# Substitutions in a minibinder against ribonuclease VapC

The target was the bacterial ribonuclease VapC.

Target sequence: MAGKLEVTGYVLDTSVIIKWFSAHGEDDLDSALLLRDGLVSGNCTATVPDLILYELANALRHNPNFTSDDVKDAVAAVDDMGFAVRCADAAVMARAVETAFAYNVTVYDAYFLALAESEGTAFVTADYRFFERVKKAGNIVRLDRLYR

Starting binder sequence: MESKKEKIKKIIEEVAKKKGFTAELLKEKGDKYVKYKVVSPDGSKSYHIFIYIKAFPDDPLELIEKVLEKIL

A model of the two together, with the target as the first chain:
Amino acid sequence: MAGKLEVTGYVLDTSVIIKWFSAHGEDDLDSALLLRDGLVSGNCTATVPDLILYELANALRHNPNFTSDDVKDAVAAVDDMGFAVRCADAAVMARAVETAFAYNVTVYDAYFLALAESEGTAFVTADYRFFERVKKAGNIVRLDRLYR
Amino acid sequence: MESKKEKIKKIIEEVAKKKGFTAELLKEKGDKYVKYKVVSPDGSKSYHIFIYIKAFPDDPLELIEKVLEKIL
């Protein structure tokens, strides 16, 4: 087993990705920039559900500082990063449903955690209220603590 | 008066210089974004700094300076 050849993989949600386009606080922004650097340099990889571009576009659509061209540019930039995109999977969804009932969270949110479990990776999120609800399940990391 | 993009470029370059890093502008697109590569003096640390100008609707300079000083 050659650990040197293994690159750390993460599942990311929209709360993380949006930090690259809409600053929310200094504590996450440094982690967001370092994560983007890791992805660009190949020091880590990211997997996302196919929902991610819909969520990003819709979130930025409601940002009053963003024009149509700005939203299109942001979507293209994320697409160009070459994330591994996963279609909805019934087995992963079944696990997400279990988590949603156990922790009283939405299936949409639980799906990211279930995907990370199935990939053997960590789910990195900047939705810290969601983190607090599910942290006992494991496989989840706060963005603002990822590099601390 | 300098544009927000030009002020952000200046801050990136000034913080890099303060920390002994070189700063190379790799790409910019109108008033939308800038991308830099910054490298430590001995080459051991290298980062891509990608800043969307519109991510900062208010005065961005103090926030960007503080964040870069934590990274570099």
């Amino acid at each position: 087993m050659a650990g040197k050849l293994e690159v750390t993989g993460y599942v990311l949600d929209t709360s993380v990705i949006i930090k690259w386009f809409s600053a929310h606080g200094e504590d996450d922004l440094d982690s967001a920039l370092l994560l983007r650097d890791g992805l660009v340099s190949g020091n880590c990889t990211a997997t996302v559900p196919d929902l991610i571009l819909y969520e990003l576009a819709n979130a930025l659509r409601h940002n009053p500082n963003f024009t149509s061209d700005d939203v299109k540019d942001a979507v293209a930039a994320v697409d160009d990063m070459g994330f591994a995109v996963r279609c909805a999977d019934a087995a992963v969804m079944a696990r997400a449903v279990e988590t949603a009932f156990a922790y009283n969270v939405t299936v949409y949110d639980a799906y990211f955690l279930a995907l990370a479990e199935s990939e053997g990776t960590a789910f990195v999120t900047a939705d810290y209220r969601f983190f607090e609800r599910v942290k006992k399940a494991g496989n989840i990391v706060r963005l603002d603590r990822l590099y601390r | 008066m300098e544009s927000k993009k030009e002020k952000i470029k200046k801050i990136i370059e000034e913080v890099a210089k303060k920390k002994g890093f070189t700063a190379e502008l790799l790409k910019e697109k109108g008033d939308k974004y800038v991308k830099y590569k910054v490298v430590s003096p001995d080459g051991s640390k290298s980062y891509h700094i990608f800043i969307y100008i519109k991510a900062f609707p208010d005065d961005p300079l103090e926030l960007i300076e503080k964040v870069l000083e934590k990274i570099l």

All structures and changes in binding were predicted computationally, and none was confirmed by measurement.

## Design 1: L63K and K70H

Predicted affinity decreased sharply from that of the starting binder, the first parent. In the binder's second helix, L63 had rested against target E26 and L29, while K70 formed a salt bridge with target D30. The variant could not be placed confidently. Putting charge on a hydrophobic contact and replacing lysine with mostly neutral histidine may both have hurt.

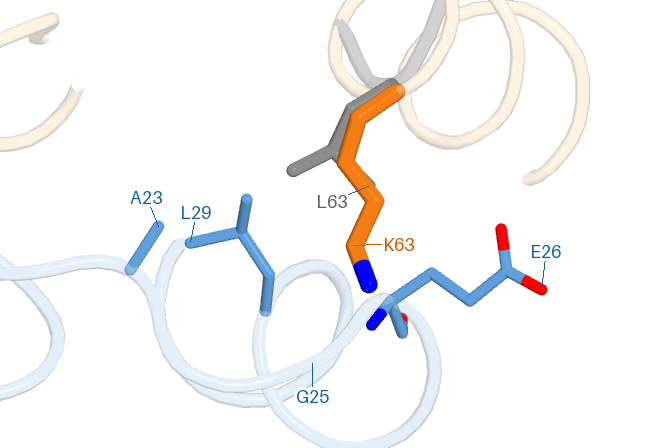
L63K overlaid on the parent's pose near target E26 and L29, with the old side chain gray, the new one orange and target residues blue. Only one of the repeated predictions is pictured each time, with dashes for its possible hydrogen bonds; the text follows the consensus of the predictions, so the two can differ.

## Design 2: A55N and I71K

The predicted effect was strongly negative, and no reliable complex emerged. Binder loop residue A55 had touched target F21 and shared a backbone hydrogen bond with target A23. I71, in the second helix, had lain against target D30, L33 and L34. Asparagine may have crowded the loop, and lysine was probably a poor partner for the leucines.

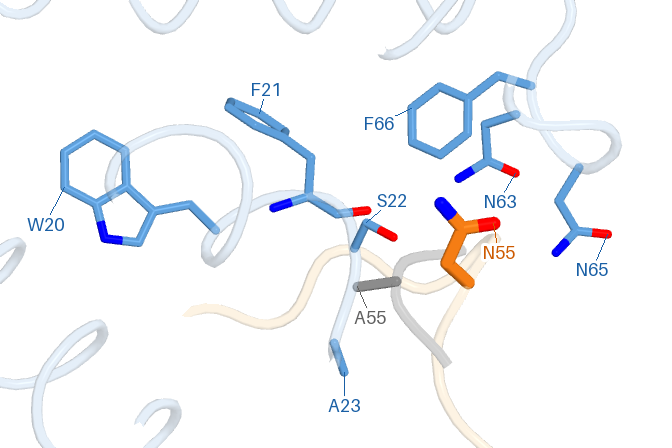
A55N overlaid on the parent's pose near target F21, S22 and A23.

## Design 3: K29S and Y47T

By the model, this design was less likely to bind, and its position on the target was uncertain. Binder K29, in the first strand, had no steady target contact, whereas Y47, in the third, covered target L34 and D37. Threonine's shorter reach was a plausible cause, though untested alone.

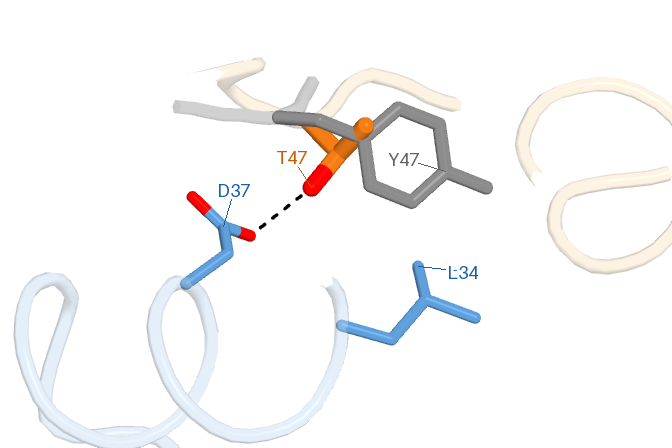
Y47T beside target L34 and D37.

## Design 4: Y47D and F50D

The modelled interface deteriorated severely, leaving no dependable pose. Both substitutions replaced rings in the binder's third strand with short acidic groups. Aspartate at 47 might have repelled target D37. At 50 it could in principle pair with target R36, but it lacked the broad surface that F50 had laid against that arginine.

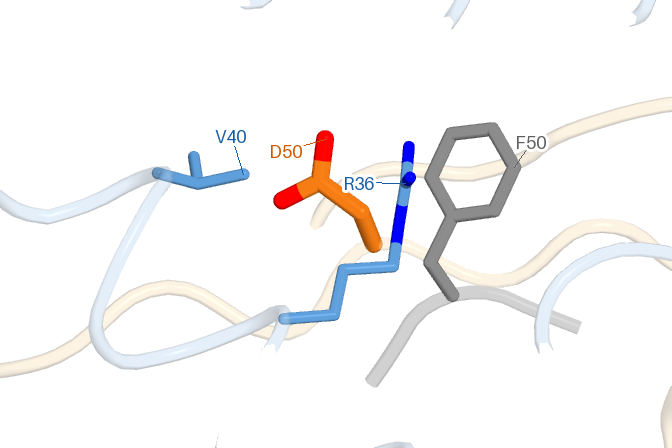
F50D near target R36 and V40.

## Design 5: A23S and K66R

Predicted affinity was essentially unchanged, and the parent was kept. Binder position 23, in the first strand, made no steady target contact as either alanine or serine. In the second helix, R66 preserved the salt bridge from K66 to target E26, as expected of another long, positive side chain.

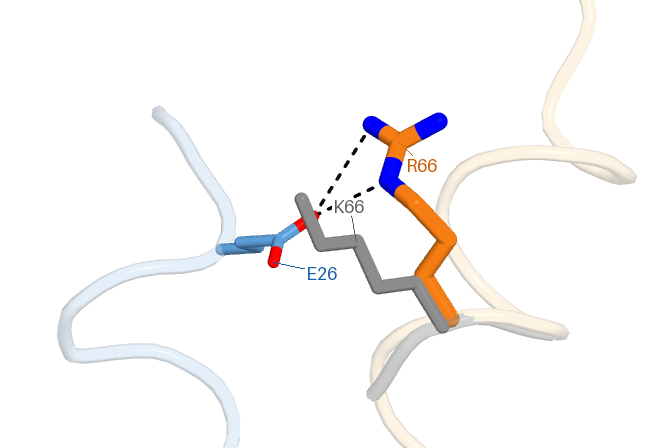
K66R beside target E26.

## Design 6: K54R and L63V

The predicted effect was negative. In the binder loop, R54 kept the lysine's salt bridge with target D70 and its hydrogen bond to the target N65 backbone. The shorter V63, however, lost target E26 and only grazed L29. Binder P57 and V67 gained contacts with target N65 and L33, while binder I51 and F56 lost L33 and L29, respectively. Looser packing around L29 may have explained the decline.

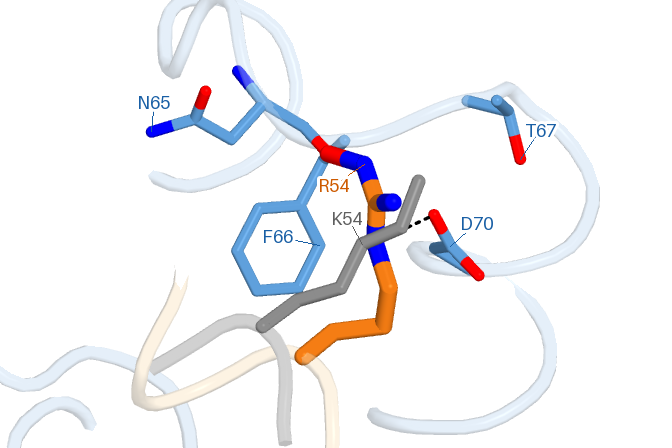
K54R near target N65, F66 and D70.

## Design 7: S40G and K66E

Predicted affinity decreased, and the binding geometry became unclear. Binder loop residue S40 had no steady target contact, although glycine could have made its loop more flexible. K66E put a negative charge where the binder had paired with target E26, possibly turning attraction into repulsion.

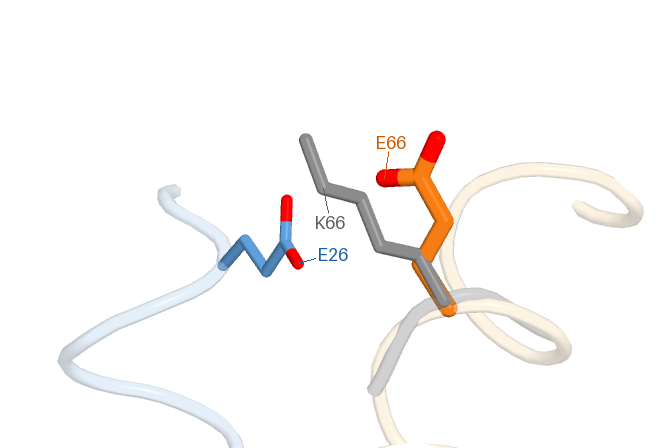
K66E beside target E26.

## Design 8: K29E and Y52I

The model judged this design much less likely to bind and gave no trustworthy placement. K29E reversed a binder charge that had no steady target partner. Y52I removed a third-strand ring that had rested on target F21, and branched isoleucine may have been unable to reproduce that aromatic packing.

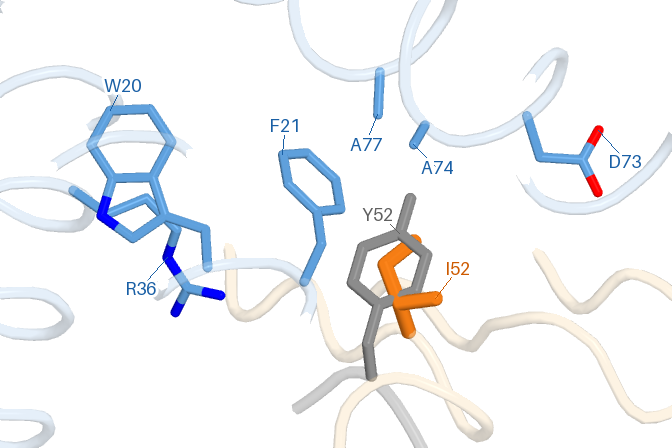
Y52I near target F21, R36 and A77.

## Design 9: A55Y and F56M

The modelled interface deteriorated greatly, with no convincing arrangement of the chains. Binder A55 had sat close enough to target A23 for their backbones to bond, probably leaving little room for tyrosine. Next in the loop, flexible methionine replaced a ring that had touched target A23 and L29. Either change could have been responsible.

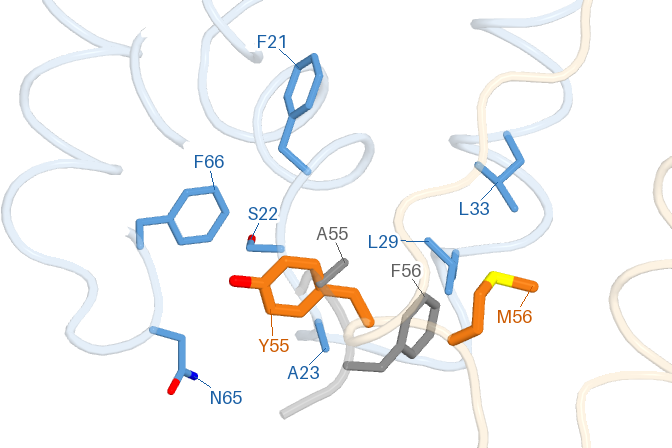
A55Y and F56M near target F21, A23 and L29.

## Design 10: F50I and I71L

Predicted affinity fell steeply, and the pose was unresolved. Both binder positions stayed hydrophobic, but F50I removed the flat ring against target R36, and I71L moved a side-chain branch facing target D30, L33 and L34. The result suggested that shape mattered at one or both sites.

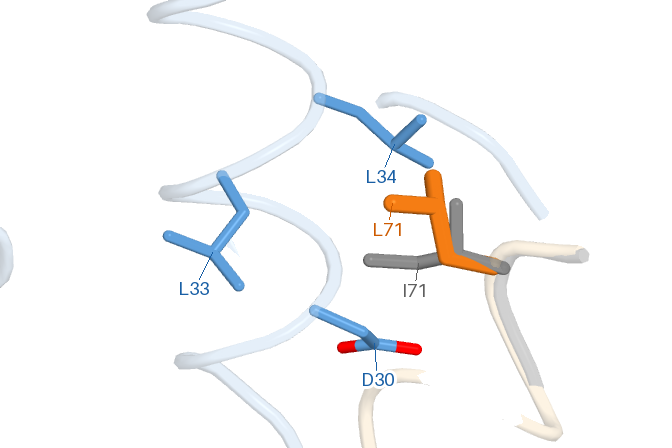
I71L overlaid on the parent's pose beside target D30, L33 and L34.

## Design 11: K29F and I71V

The predicted effect was strongly negative, without a reliable complex to inspect. K29F added a ring at a binder position lacking steady target contact, while I71V trimmed a carbon from the side chain against target L33 and L34. Every replacement of I71 had accompanied a large loss, hinting at a close fit, though each came with another substitution.

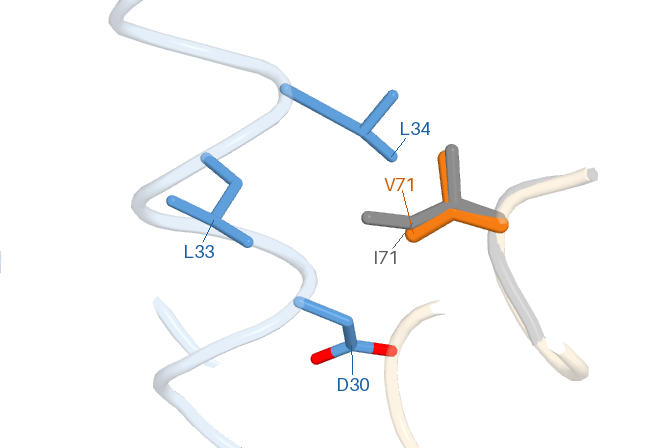
I71V overlaid on the parent's pose beside target D30, L33 and L34.

## Design 12: K35N and K54Y

Predicted affinity increased, and this design became the parent. In the binder's second strand, K35N gave up only a glancing contact with target V40. Y54 lost the lysine's salt bridge to target D70 and hydrogen bond to N65, but still lay against D70 and now reached target F21 and F66. This aromatic packing probably outweighed the lost polar bonds, although K35N may have contributed.

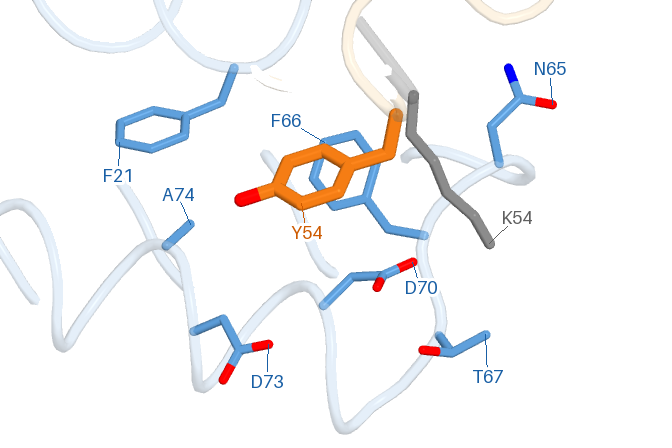
K54Y among target F21, F66 and D70.

## Design 13: F56Y and K66R

By the model, this design was far less likely to bind than the new parent, and its placement was uncertain. F56Y added a hydroxyl to the binder ring against target A23 and L29. Binder K66 no longer had a steady target contact in this parent, and K66R had appeared harmless in design 5. The contacts did not explain so large a loss.

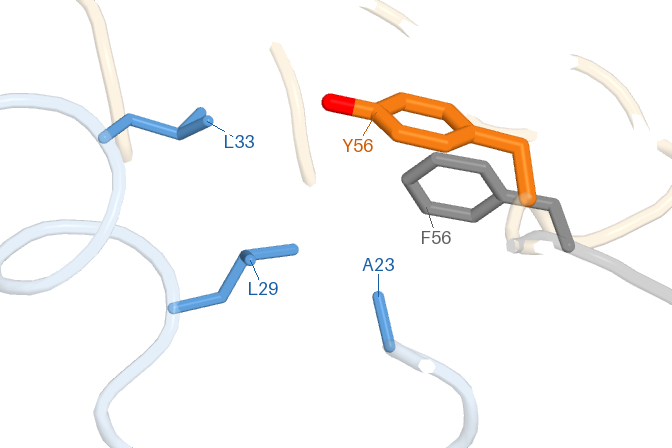
F56Y overlaid on the parent's pose near target A23, L29 and L33.

## Design 14: A55D and L63I

The modelled interface deteriorated markedly, and no credible pose remained. A55D brought charge and bulk to the binder's close approach to target F21 and A23, while L63I reshaped the side chain touching target L29. Like asparagine and tyrosine, aspartate may have been too large for position 55.

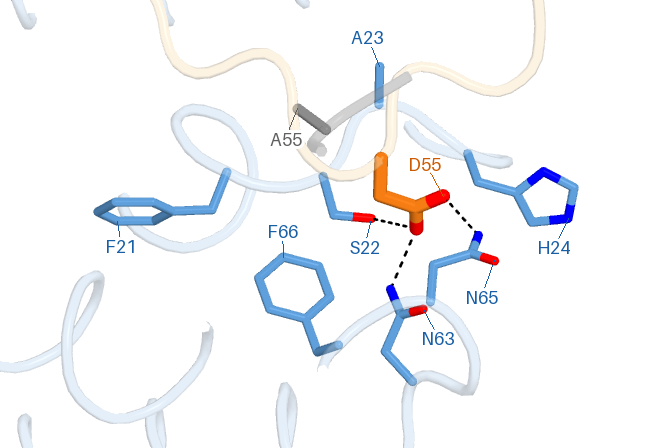
A55D near target F21, S22 and A23.

## Design 15: F56Y and P60D

Predicted affinity increased greatly, making this the next parent. Binder Y56 kept target A23 but lost L29, and loop position 60 had no steady target contact before or after. The gains appeared at binder Y54, which now packed against target D73 and hydrogen-bonded to both D73 and the backbone of target A74.

Replacing proline may have let the loop settle differently. Yet P60D was never tested alone, and F56Y had fared very differently alongside K66R, so the credit belonged to the pair.

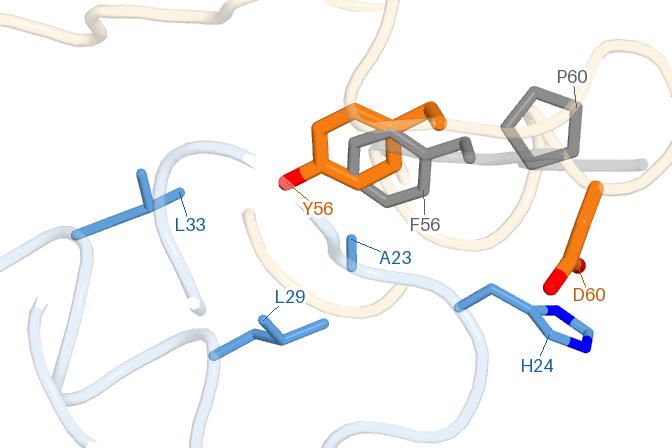
F56Y and P60D with target A23, H24, L29 and L33.

## Design 16: Y47L and V67A

The predicted effect was negative. Binder L47 still touched target L34 and D37, but A67, in the second helix, kept target L29 and D30 while losing L33. Elsewhere, binder Y54 lost its packing and hydrogen bond with target D73, and binder Y52 lost target A77. A salt bridge from binder K32 to D73 and renewed contact between Y56 and L29 apparently did not compensate. The smaller side chains may have shifted the whole binder.

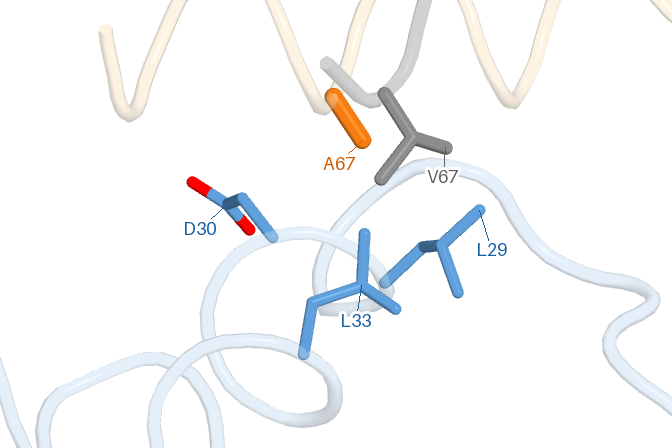
V67A beside target L29, D30 and L33.

## The final design

Design 15 was the best overall, carrying K35N, K54Y, F56Y and P60D. Its interface was modelled with confidence, and its predicted affinity was far above that of the starting binder.

Final binder sequence: MESKKEKIKKIIEEVAKKKGFTAELLKEKGDKYVNYKVVSPDGSKSYHIFIYIYAYPDDDLELIEKVLEKIL

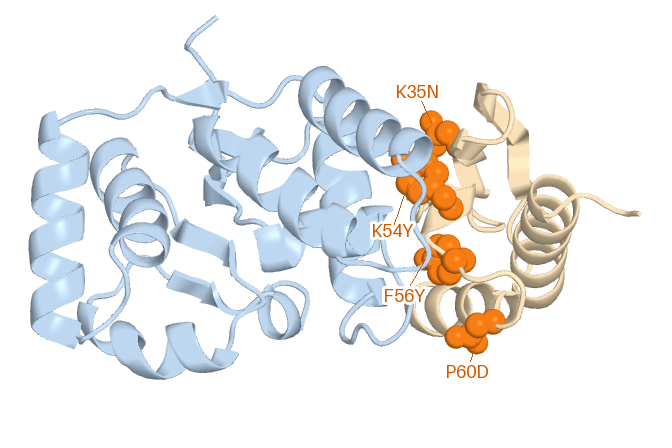
The final complex, with the target pale blue, the binder pale orange and side chains that differ from the start as orange spheres.

## What the predictions favor against VapC

Since substitutions came in pairs, preferences at single positions remain inferences.

In the binder loop, the predictions favor tyrosine at 54, whose ring meets target F21 and F66 and whose hydroxyl can form hydrogen bonds near D73 and A74. Position 55 appears to need a small residue, alanine, where the backbone bonds to target A23. Y56 is favored in combination with D60.

In the binder's third strand, they favor keeping aromatic Y47 against target L34 and D37, F50 against R36, and Y52 against F21 and A77. Binder H48, hydrogen-bonded to target D37, and I51, against L33, also support the interface but were never varied.

In the second helix, they favor hydrophobic L63, V67 and I71 along target L29, L33 and L34, with K70 beside target D30.

The changes to avoid are enlarging binder A55, removing the strand's rings, placing acidic residues opposite target E26 or D37, and shortening, rebranching or charging the helix's hydrophobic side chains.